# Designing a nanobody against 2-oxo-tetronate isomerase

The target is the enzyme 2-oxo-tetronate isomerase, or possibly one domain of it. The site considered here consists mostly of loops, with a few helical residues.

Target sequence: MPNFAANLSMMFTELPFLDRFAAAREAGFDAVEFLFPYAVEARQIAMRLERHHLQLAVFNFPPGDWEHGERGIACDPRRGEEFRTNVQLALNYALALGAKQLHCMSGIVPPGMSLERARQSLIGNLQFAADACRPHGINVLIEPINRFDMPGYFLNHSQQAADVIADCQRSNIFLQYDIYHMQRMEGELSNTIRALLPLIRHIQIADTPGRHEPGTGEINYRHLFKLLDQVGYVGWVGCEYRPASDTVAGLGWREQLTTATGTTGA

Starting nanobody (VHH): QVQLQESGGGLVQPGGSLRLSCAASGFTLGKTHFSWVRQAPGEGREWVSSINFDGKKPYYADSVKGRFTIARDNVKNTLYLLMDSLKSDDTAVYYCARHREGFNAHSWGQGTQVTVSS

A model of the two together, with the target as the first chain:
């Protein structure tokens, strides 16, 4: 059975952020993830992780000005000094929270900038982040994201991400494979997971259409959860979806889609 | 700028009622929840109630269930908390909060004092 982590930026949002840790534990999660902790003091998060015996699977470097449409800054060569400052801030939080993985969002390609310049900026910034994280045993993850949710995002395909990882020539840069995003961009989920497994250190799940719970859409999660067990994936599987209704009321898929005797939905 | 302004607090006897209001400005969109949270003297903040973006799904802490009602008027961009059967344990500063997707930081108001005493 896969090791599920609750994404507290999207799940349990009926509650204020710091109250979601207890709710995730009460719902049977042993791990959590979230996008950006930086508006909350690290000590407050660390206390909840410790109190509720939760592991922290991943969080992101600062994404730039999210409110005004920025989705990471790593592919923008004009923002390198800001990126390096952001790496130090993320490391301070990672050490305080016990995180061993940090996700670097590539960003939206600046208007008029060539894809090659954006790629070179991303590689240089990833090399810096990986070198800063390595002494602490921290991996840097990159995630291809579908262009429908994030128009203009640089990193959209799994092979593109694999090529970037290879070109960085660092031992602690890996792939975050989001099944929802990859279904929307490229399909071939089983074949791609098998092929890229040596690079994968985090997997995320949601269904499509709607980005709701596994089992609410077109992705055969019963097959994919069986595949993850068969190939020996032992990392976290982050539940990054918008509950169709109450978070807890929608958690039945965990048992229904992972048991050998479960009823198949159509 | 997103701003939240609470009002409607005051002194009330046990068993009494109050209606709190939270006027929101600077936004009219989003798929997010709003909450009432309270803080008694010397205590941490305690979640009281939440309501979803369309106003149809309320949530309550066990300590207030059956006594408090949360409502949302999207036309007036205002959140309400109707408090009935008030107890001395309900004495606190009440804050409204907008839950922000992606940042886990919430927008908070200044708070309104509710005092339940004979």
């Amino acid at each position: 059975m896969p090791n599920f982590a609750a994404n507290l930026s999207m799940m349990f949002t009926e509650l204020p952020f710091l109250d979601r840790f207890a709710a995730a534990r009460e719902a049977g999660f042993d791990a959590v993830e979230f996008l950006f902790p930086y508006a909350v003091e690290a000590r407050q998060i660390a206390m909840r992780l410790e109190r509720h015996h939760l592991q922290l699977a991943v969080f992101n470097f600062p994404p730039g000005d999210w409110e005004h449409g920025e989705r990471g800054i790593a592919c923008d060569p004009r923002r390198g000094e800001e990126f390096r400052t952001n790496v130090q801030l993320a490391l301070n939080y990672a050490l305080a929270l016990g995180a061993k993985q940090l996700h670097c969002m590539s960003g939206i390609v600046p208007p008029g900038m060539s894809l090659e310049r954006a790629r070179q900026s991303l590689i240089g910034n990833l090399q810096f982040a990986a070198d800063a994280c390595r002494p602490h045993g921290i991996n840097v993850l990159i995630e291809p994201i579908n262009r429908f949710d994030m128009p203009g995002y640089f990193l959209n395909h799994s092979q593109q991400a694999a090529d970037v990882i290879a070109d960085c020539q660092r031992s602690n840069i890996f792939l975050q494979y989001d099944i929802y995003h990859m279904q929307r961009m490229e399909g071939e989920l089983s074949n791609t997971i098998r092929a890229l497994l040596p690079l994968i250190r985090h997997i995320q799940i949601a269904d499509t259409p709607g980005r709701h719970e596994p089992g609410t859409g077109e992705i055969n999660y019963r097959h994919l959860f069986k595949l993850l067990d068969q190939v020996g994936y032992v990392g976290w599987v982050g539940c990054e979806y918008r509950p169709a209704s109450d978070t807890v009321a929608g958690l039945g898929w965990r048992e229904q889609l992972t048991t050998a005797t479960g009823t198949t939905g159509a | 700028q997103v701003q939240l302004q609470e009002s409607g607090g005051g002194l009330v006897q046990p068993g009494g009622s109050l209606r709190l209001s939270c006027a929101a400005s600077g936004f009219t969109l989003g798929k997010t929840h709003f909450s009432w949270v309270r803080q008694a003297p010397g205590e941490g903040r305690e979640w009281v109630s939440s309501i979803n973006f369309d106003g149809k799904k309320p949530y309550y802490a066990d300590s207030v269930k059956g006594r408090f009602t949360i409502a949302r008027d999207n036309v007036k961009n205002t959140l309400y908390l109707l408090m009935d059967s008030l107890k001395s344990d309900d004495t606190a500063v009440y804050y409204c909060a907008r839950h922000r997707e992606g940042f886990n930081a919430h927008s908070w108001g200044q708070g309104t004092q509710v005092t339940v005493s004979s």

Numbering is sequential along each chain and follows no antibody scheme. All structures and outcomes are computed predictions, not laboratory measurements. Each mutant is made from, and compared with, the best design so far, called the incumbent.

1. What does H99Q, in the binder's CDR3, do? The mutant scores below the starting design and is dropped. His99 hydrogen-bonds to the backbone of target Thr13 and rests against Leu15 and Pro16. The glutamine version cannot be placed reliably, so we can only infer that an amide is a poor substitute for the ring.

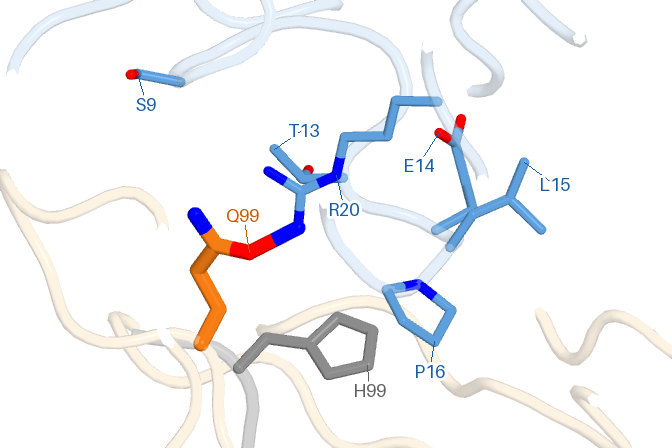
H99Q is shown with target Thr13 to Pro16, the old side chain in gray, the new in orange and target residues in blue. Dashes in these pictures mark polar contacts in a single prediction; some don't hold up in repeat predictions, and the text doesn't count them.

2. How does H33K fare in CDR1? Predicted affinity falls sharply, and His33 stays. The histidine lies against target Thr13 and Glu14. Lysine might seem a natural partner for that glutamate, but no dependable binding mode emerges; its length may be awkward here.

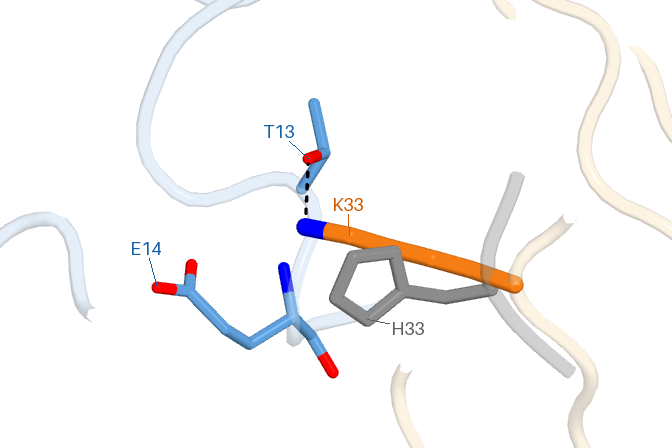
H33K is shown beside target Thr13 and Glu14.

3. What follows from H99L? It comes out far behind in the prediction and is discarded. The complex is too uncertain to read, but leucine's side chain cannot make histidine's hydrogen bond to the target's Thr13 backbone. That may be why it fares worse than the polar glutamine.

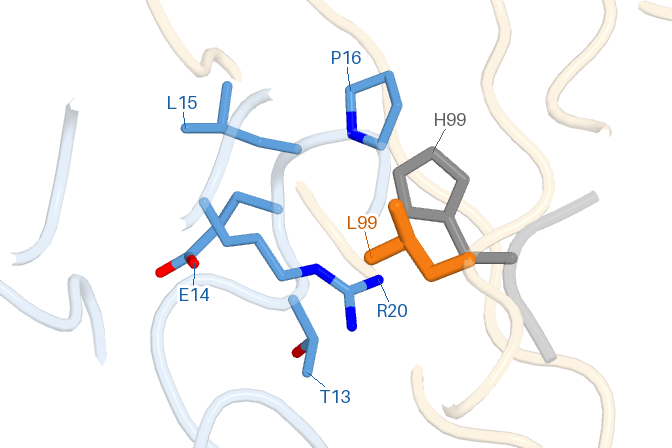
H99L appears with target Thr13 to Pro16 and Arg20.

4. Further along CDR3, what is the effect of H106V? It is predicted to diminish binding greatly, so the incumbent stands. His106 touches target Pro16 and hydrogen-bonds to the backbone of the helical Phe17. Short, nonpolar valine cannot supply that bond, a plausible reason why the mutant lacks a trustworthy pose.

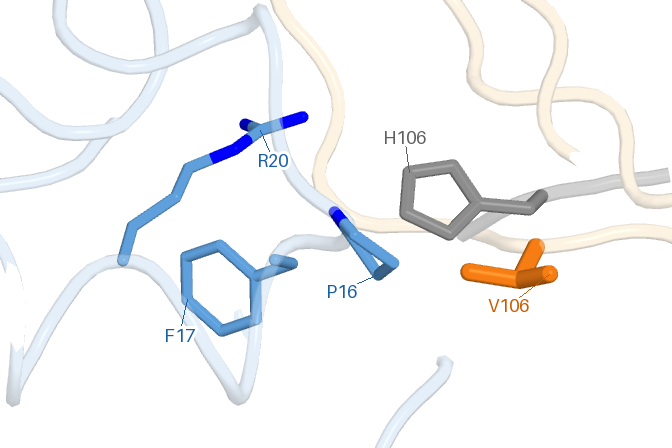
H106V appears with target Pro16, Phe17 and Arg20.

5. How does the combination F34M/K57R/H106D compare? It scores far below the incumbent, and none of it is kept. Beforehand, binder Phe34 in CDR1 has no stable target contact, Lys57 in CDR2 grazes target Ser245 and Asp246, and His106 holds target Pro16 and Phe17. Afterwards, the docking is uncertain. H106D is the natural suspect, although the three changes cannot be separated.

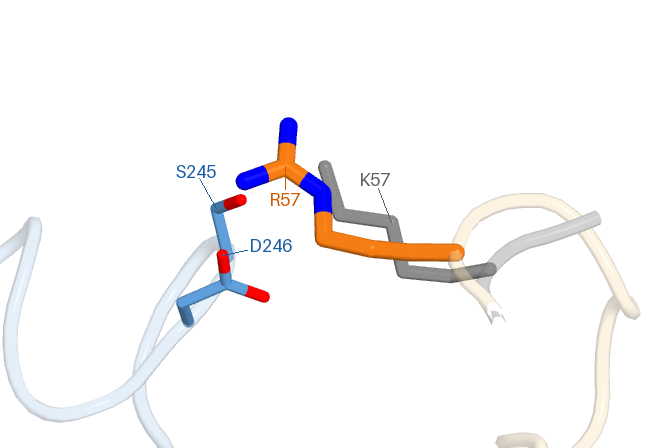
K57R is shown near target Ser245 and Asp246, with the mutant laid onto the earlier design's pose.

6. What happens with G102Y in CDR3? Predicted affinity rises, and this mutant becomes the incumbent. Glycine only brushes target Ser9, Leu35 and Phe36, whereas tyrosine packs against Met10, Leu35 and Trp66. The ring probably covers a hydrophobic patch that glycine leaves open, outweighing the loss of packing between binder Tyr59 and target Asp246.

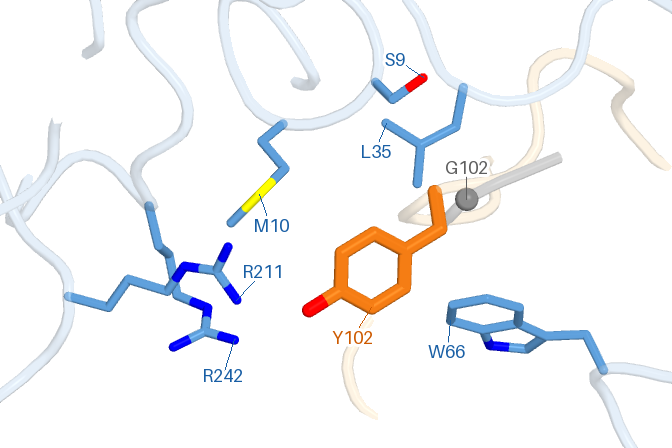
G102Y is shown among target residues including Met10, Leu35 and Trp66.

7. Where does Y59R, in CDR2, rank? It lands far behind in the prediction, so Tyr59 remains. The tyrosine leans on target Glu14 and hydrogen-bonds to Asp246. Despite these acidic neighbours, arginine yields no convincing complex, suggesting that the ring and hydroxyl matter more than opposite charge.

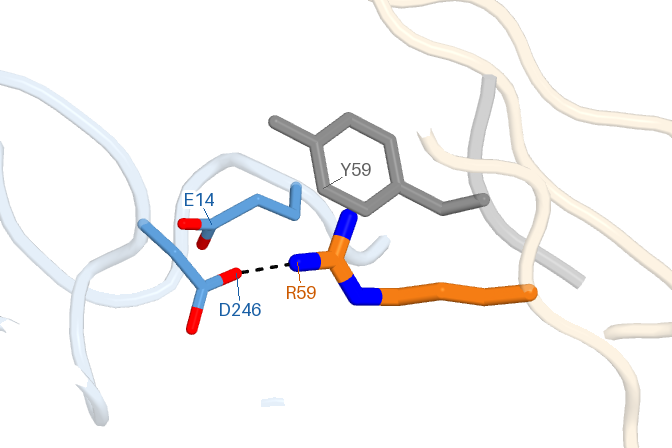
Y59R appears with target Glu14 and Asp246.

8. What does H33N/K57R do? It scores about level with the incumbent, which stays. Asn33 trades histidine's packing on target Thr13 and Glu14 for a hydrogen bond to the Thr13 backbone. Binder Lys57 by now forms a salt bridge with target Asp246; arginine preserves it and adds packing on Ser245 and Asp246. The changes may each be neutral, or they may cancel.

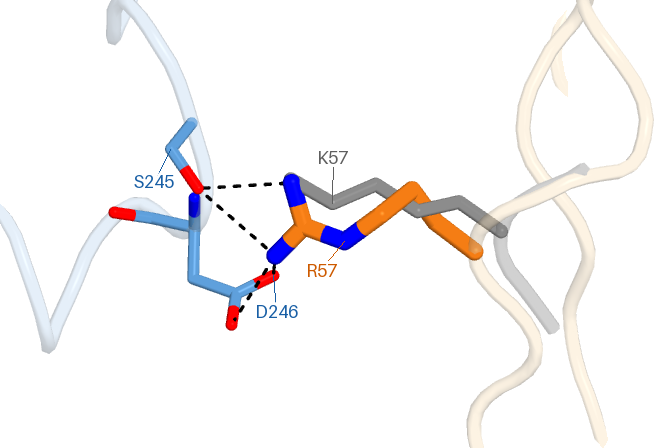
K57R is shown beside target Ser245 and Asp246.

9. How does H33N/N104G turn out? The pair is predicted to boost binding, and both changes are carried forward. Asn33 again bonds to the target's Thr13 backbone. In CDR3, Asn104 hydrogen-bonds to target Ser9 and the Phe36 backbone and packs on Phe17 and Phe36, while glycine merely skims Phe17, Phe36 and Val40. Lost contacts do not explain a gain. Mutant 8 points toward N104G, perhaps through relief of crowding, but that change is not tested alone.

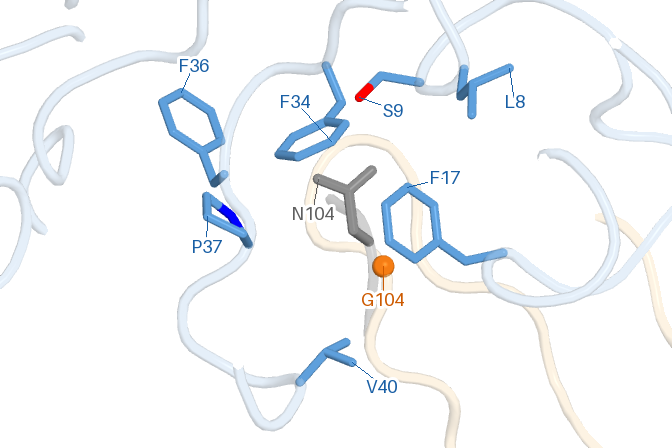
N104G is shown among target residues including Ser9, Phe17, Phe36 and Val40.

10. What about K57R by itself? Predicted affinity hardly moves, and lysine is retained. Both side chains form a salt bridge with target Asp246, and arginine also touches and hydrogen-bonds to Ser245. Either positive residue appears adequate, with the extra contacts bringing no clear benefit.

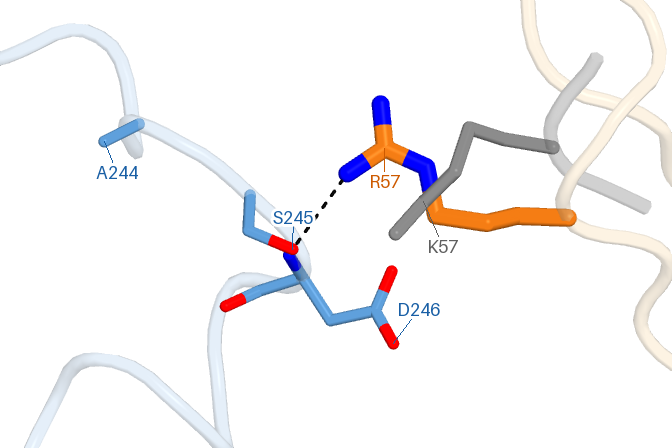
K57R appears with target Ala244, Ser245 and Asp246.

11. What comes of H106E? It scores above the incumbent and replaces it. Glutamate preserves histidine's packing on target Pro16 and its hydrogen bond to the Phe17 backbone. Elsewhere, binder His99 gains contact with target Glu14, the Tyr102 backbone bonds to target Ser9, and Phe103 loses target Pro63. A negative charge may suit the nearby target Arg20. Valine lacks the polar group, and the aspartate of mutant 5 may lack the reach.

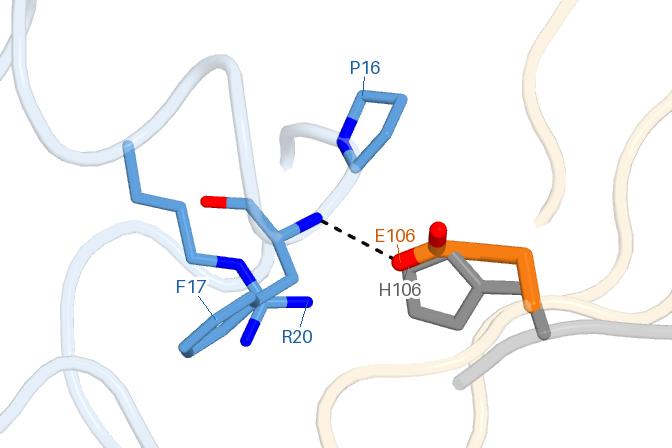
H106E is shown with target Pro16, Phe17 and Arg20.

12. How does H99L/G104A perform? It comes out behind in the prediction and is set aside. Leu99 still packs along target Glu14, Leu15 and Pro16 but loses the bond to Thr13. Ala104 sits more firmly than glycine, contacting target Phe17, Pro37 and Val40 and bonding backbone to backbone with Phe36. Binder Phe103 regains target Pro63, while Ala105 leaves target Ala39. Given mutant 3, leucine is the likelier liability.

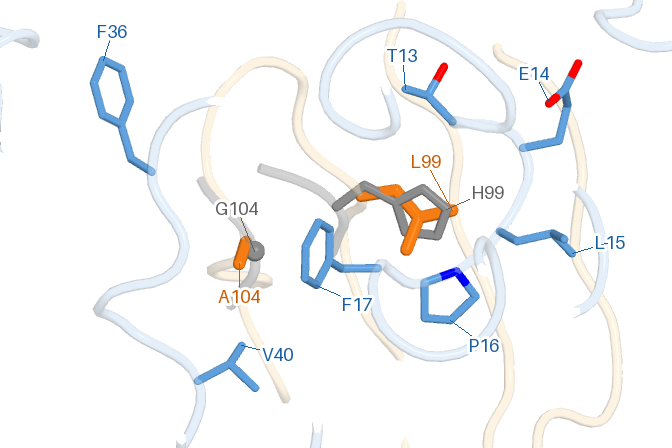
H99L/G104A appears with target Thr13 to Phe17, Phe36 and Val40.

13. What is the result of N52T/R100S/G104A? Predicted affinity rises, and all three changes enter the incumbent. Position 52 in CDR2 makes no lasting target contact before or after. Arg100 in CDR3 has none at this stage either, but the Ser100 backbone hydrogen-bonds to target Arg20. Ala104 turns glycine's light touch into packing on target Phe17. Binder Tyr102 shifts its backbone bond from target Ser9 to Phe36, Phe103 recovers target Pro63, and Ala105 loses target Ala39. CDR3 may be better seated, though no single change can take the credit.

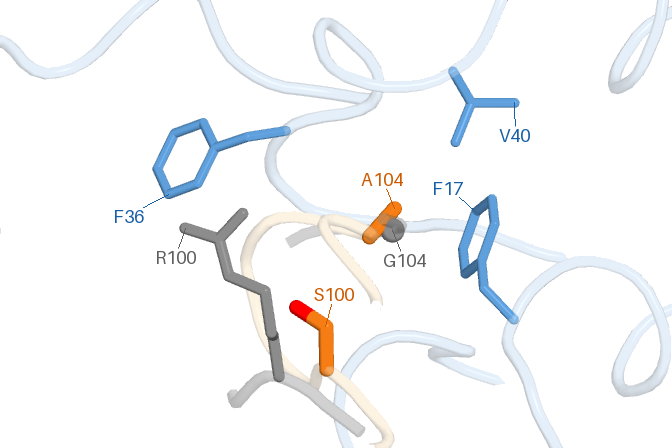
R100S/G104A is shown with target Phe17, Phe36 and Val40.

14. Where does D54G/H99L stand? It scores far below the incumbent and is rejected. Asp54 in CDR2 has no consistent target contact, whereas His99 engages target Thr13 through Pro16. The mutant gives no reliable structure. D54G may contribute, but every mutant carrying Leu99 has fallen behind, with or without Ala104.

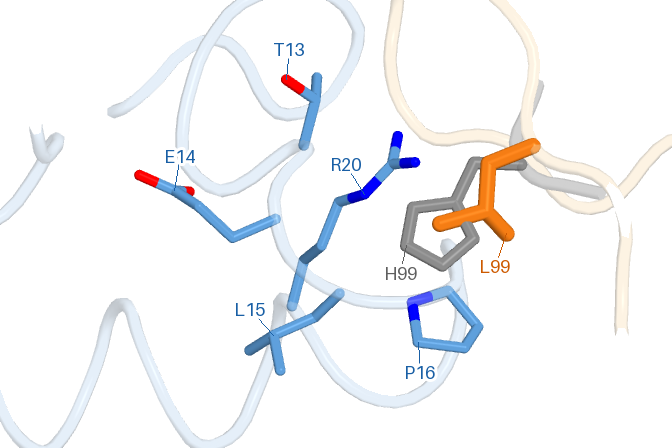
H99L is shown near target Thr13 to Pro16, with the mutant laid onto the earlier design's pose.

15. What does F103T do in CDR3? The prediction is roughly a tie, so Phe103 stays. Phenylalanine spans target Phe36, Pro63 and Trp66, while threonine reaches only Trp66. The ring's wider contact apparently adds little, perhaps because binder Tyr102 already covers part of this patch.

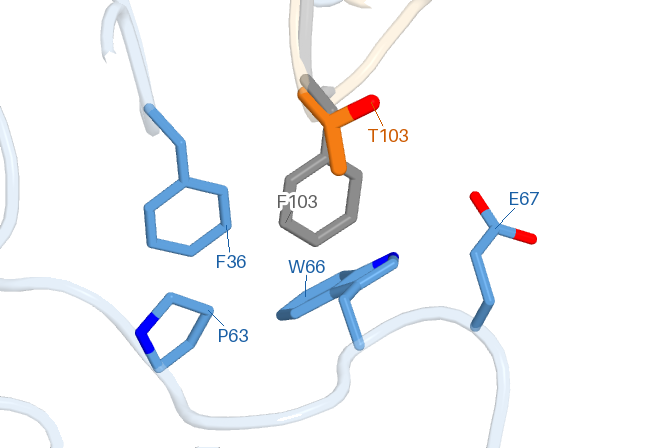
F103T appears with target Phe36, Pro63, Trp66 and Glu67.

16. How does K56G, in CDR2, compare? Predicted binding is essentially unchanged, and the incumbent holds. Neither residue makes steady contact with the target. The backbone bond from binder Ser100 to target Arg20 disappears, which suggests that it is dispensable.

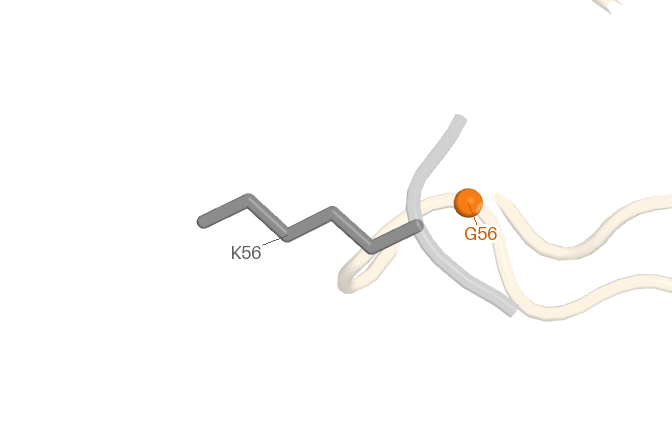
K56G is shown with no target residue close enough to draw.

The best design overall is mutant 13, which carries H33N/N52T/R100S/G102Y/N104A/H106E. It scores far above the starting design, and its interface is predicted with confidence.

Final sequence: QVQLQESGGGLVQPGGSLRLSCAASGFTLGKTNFSWVRQAPGEGREWVSSITFDGKKPYYADSVKGRFTIARDNVKNTLYLLMDSLKSDDTAVYYCARHSEYFAAESWGQGTQVTVSS

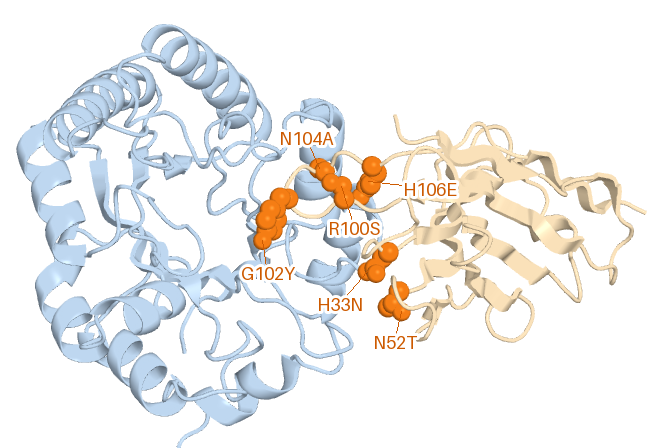
The whole final complex has the target in pale blue, the binder in pale orange and the side chains that differ from the start as orange spheres.

The predictions favor a binder that combines packing with hydrogen bonds to the target backbone from Thr13 to Phe17. In the final model, binder Asn33 and His99 bond to target Thr13, Ser50 bonds to Glu14, and the framework's Trp47 covers Leu15 and Pro16. Histidine is the best residue tried at 99. Glutamate is the best at 106, where it bonds to the target's Phe17 backbone and, in this model, forms a salt bridge with Arg20.

They also favor an aromatic ring at binder position 102, against target Met10, Leu35, Phe36 and Trp66, and apparently a small residue at 104. Target Asp246 is served by binder Tyr59 and by either lysine or arginine at 57. Positions 56 and 103 tolerate the smaller residues tried.

The changes to avoid, by these predictions, are glutamine or leucine at 99, valine and probably aspartate at 106, lysine at 33 and arginine at 59. An acidic neighbour on this target is not reason enough to add a positive charge.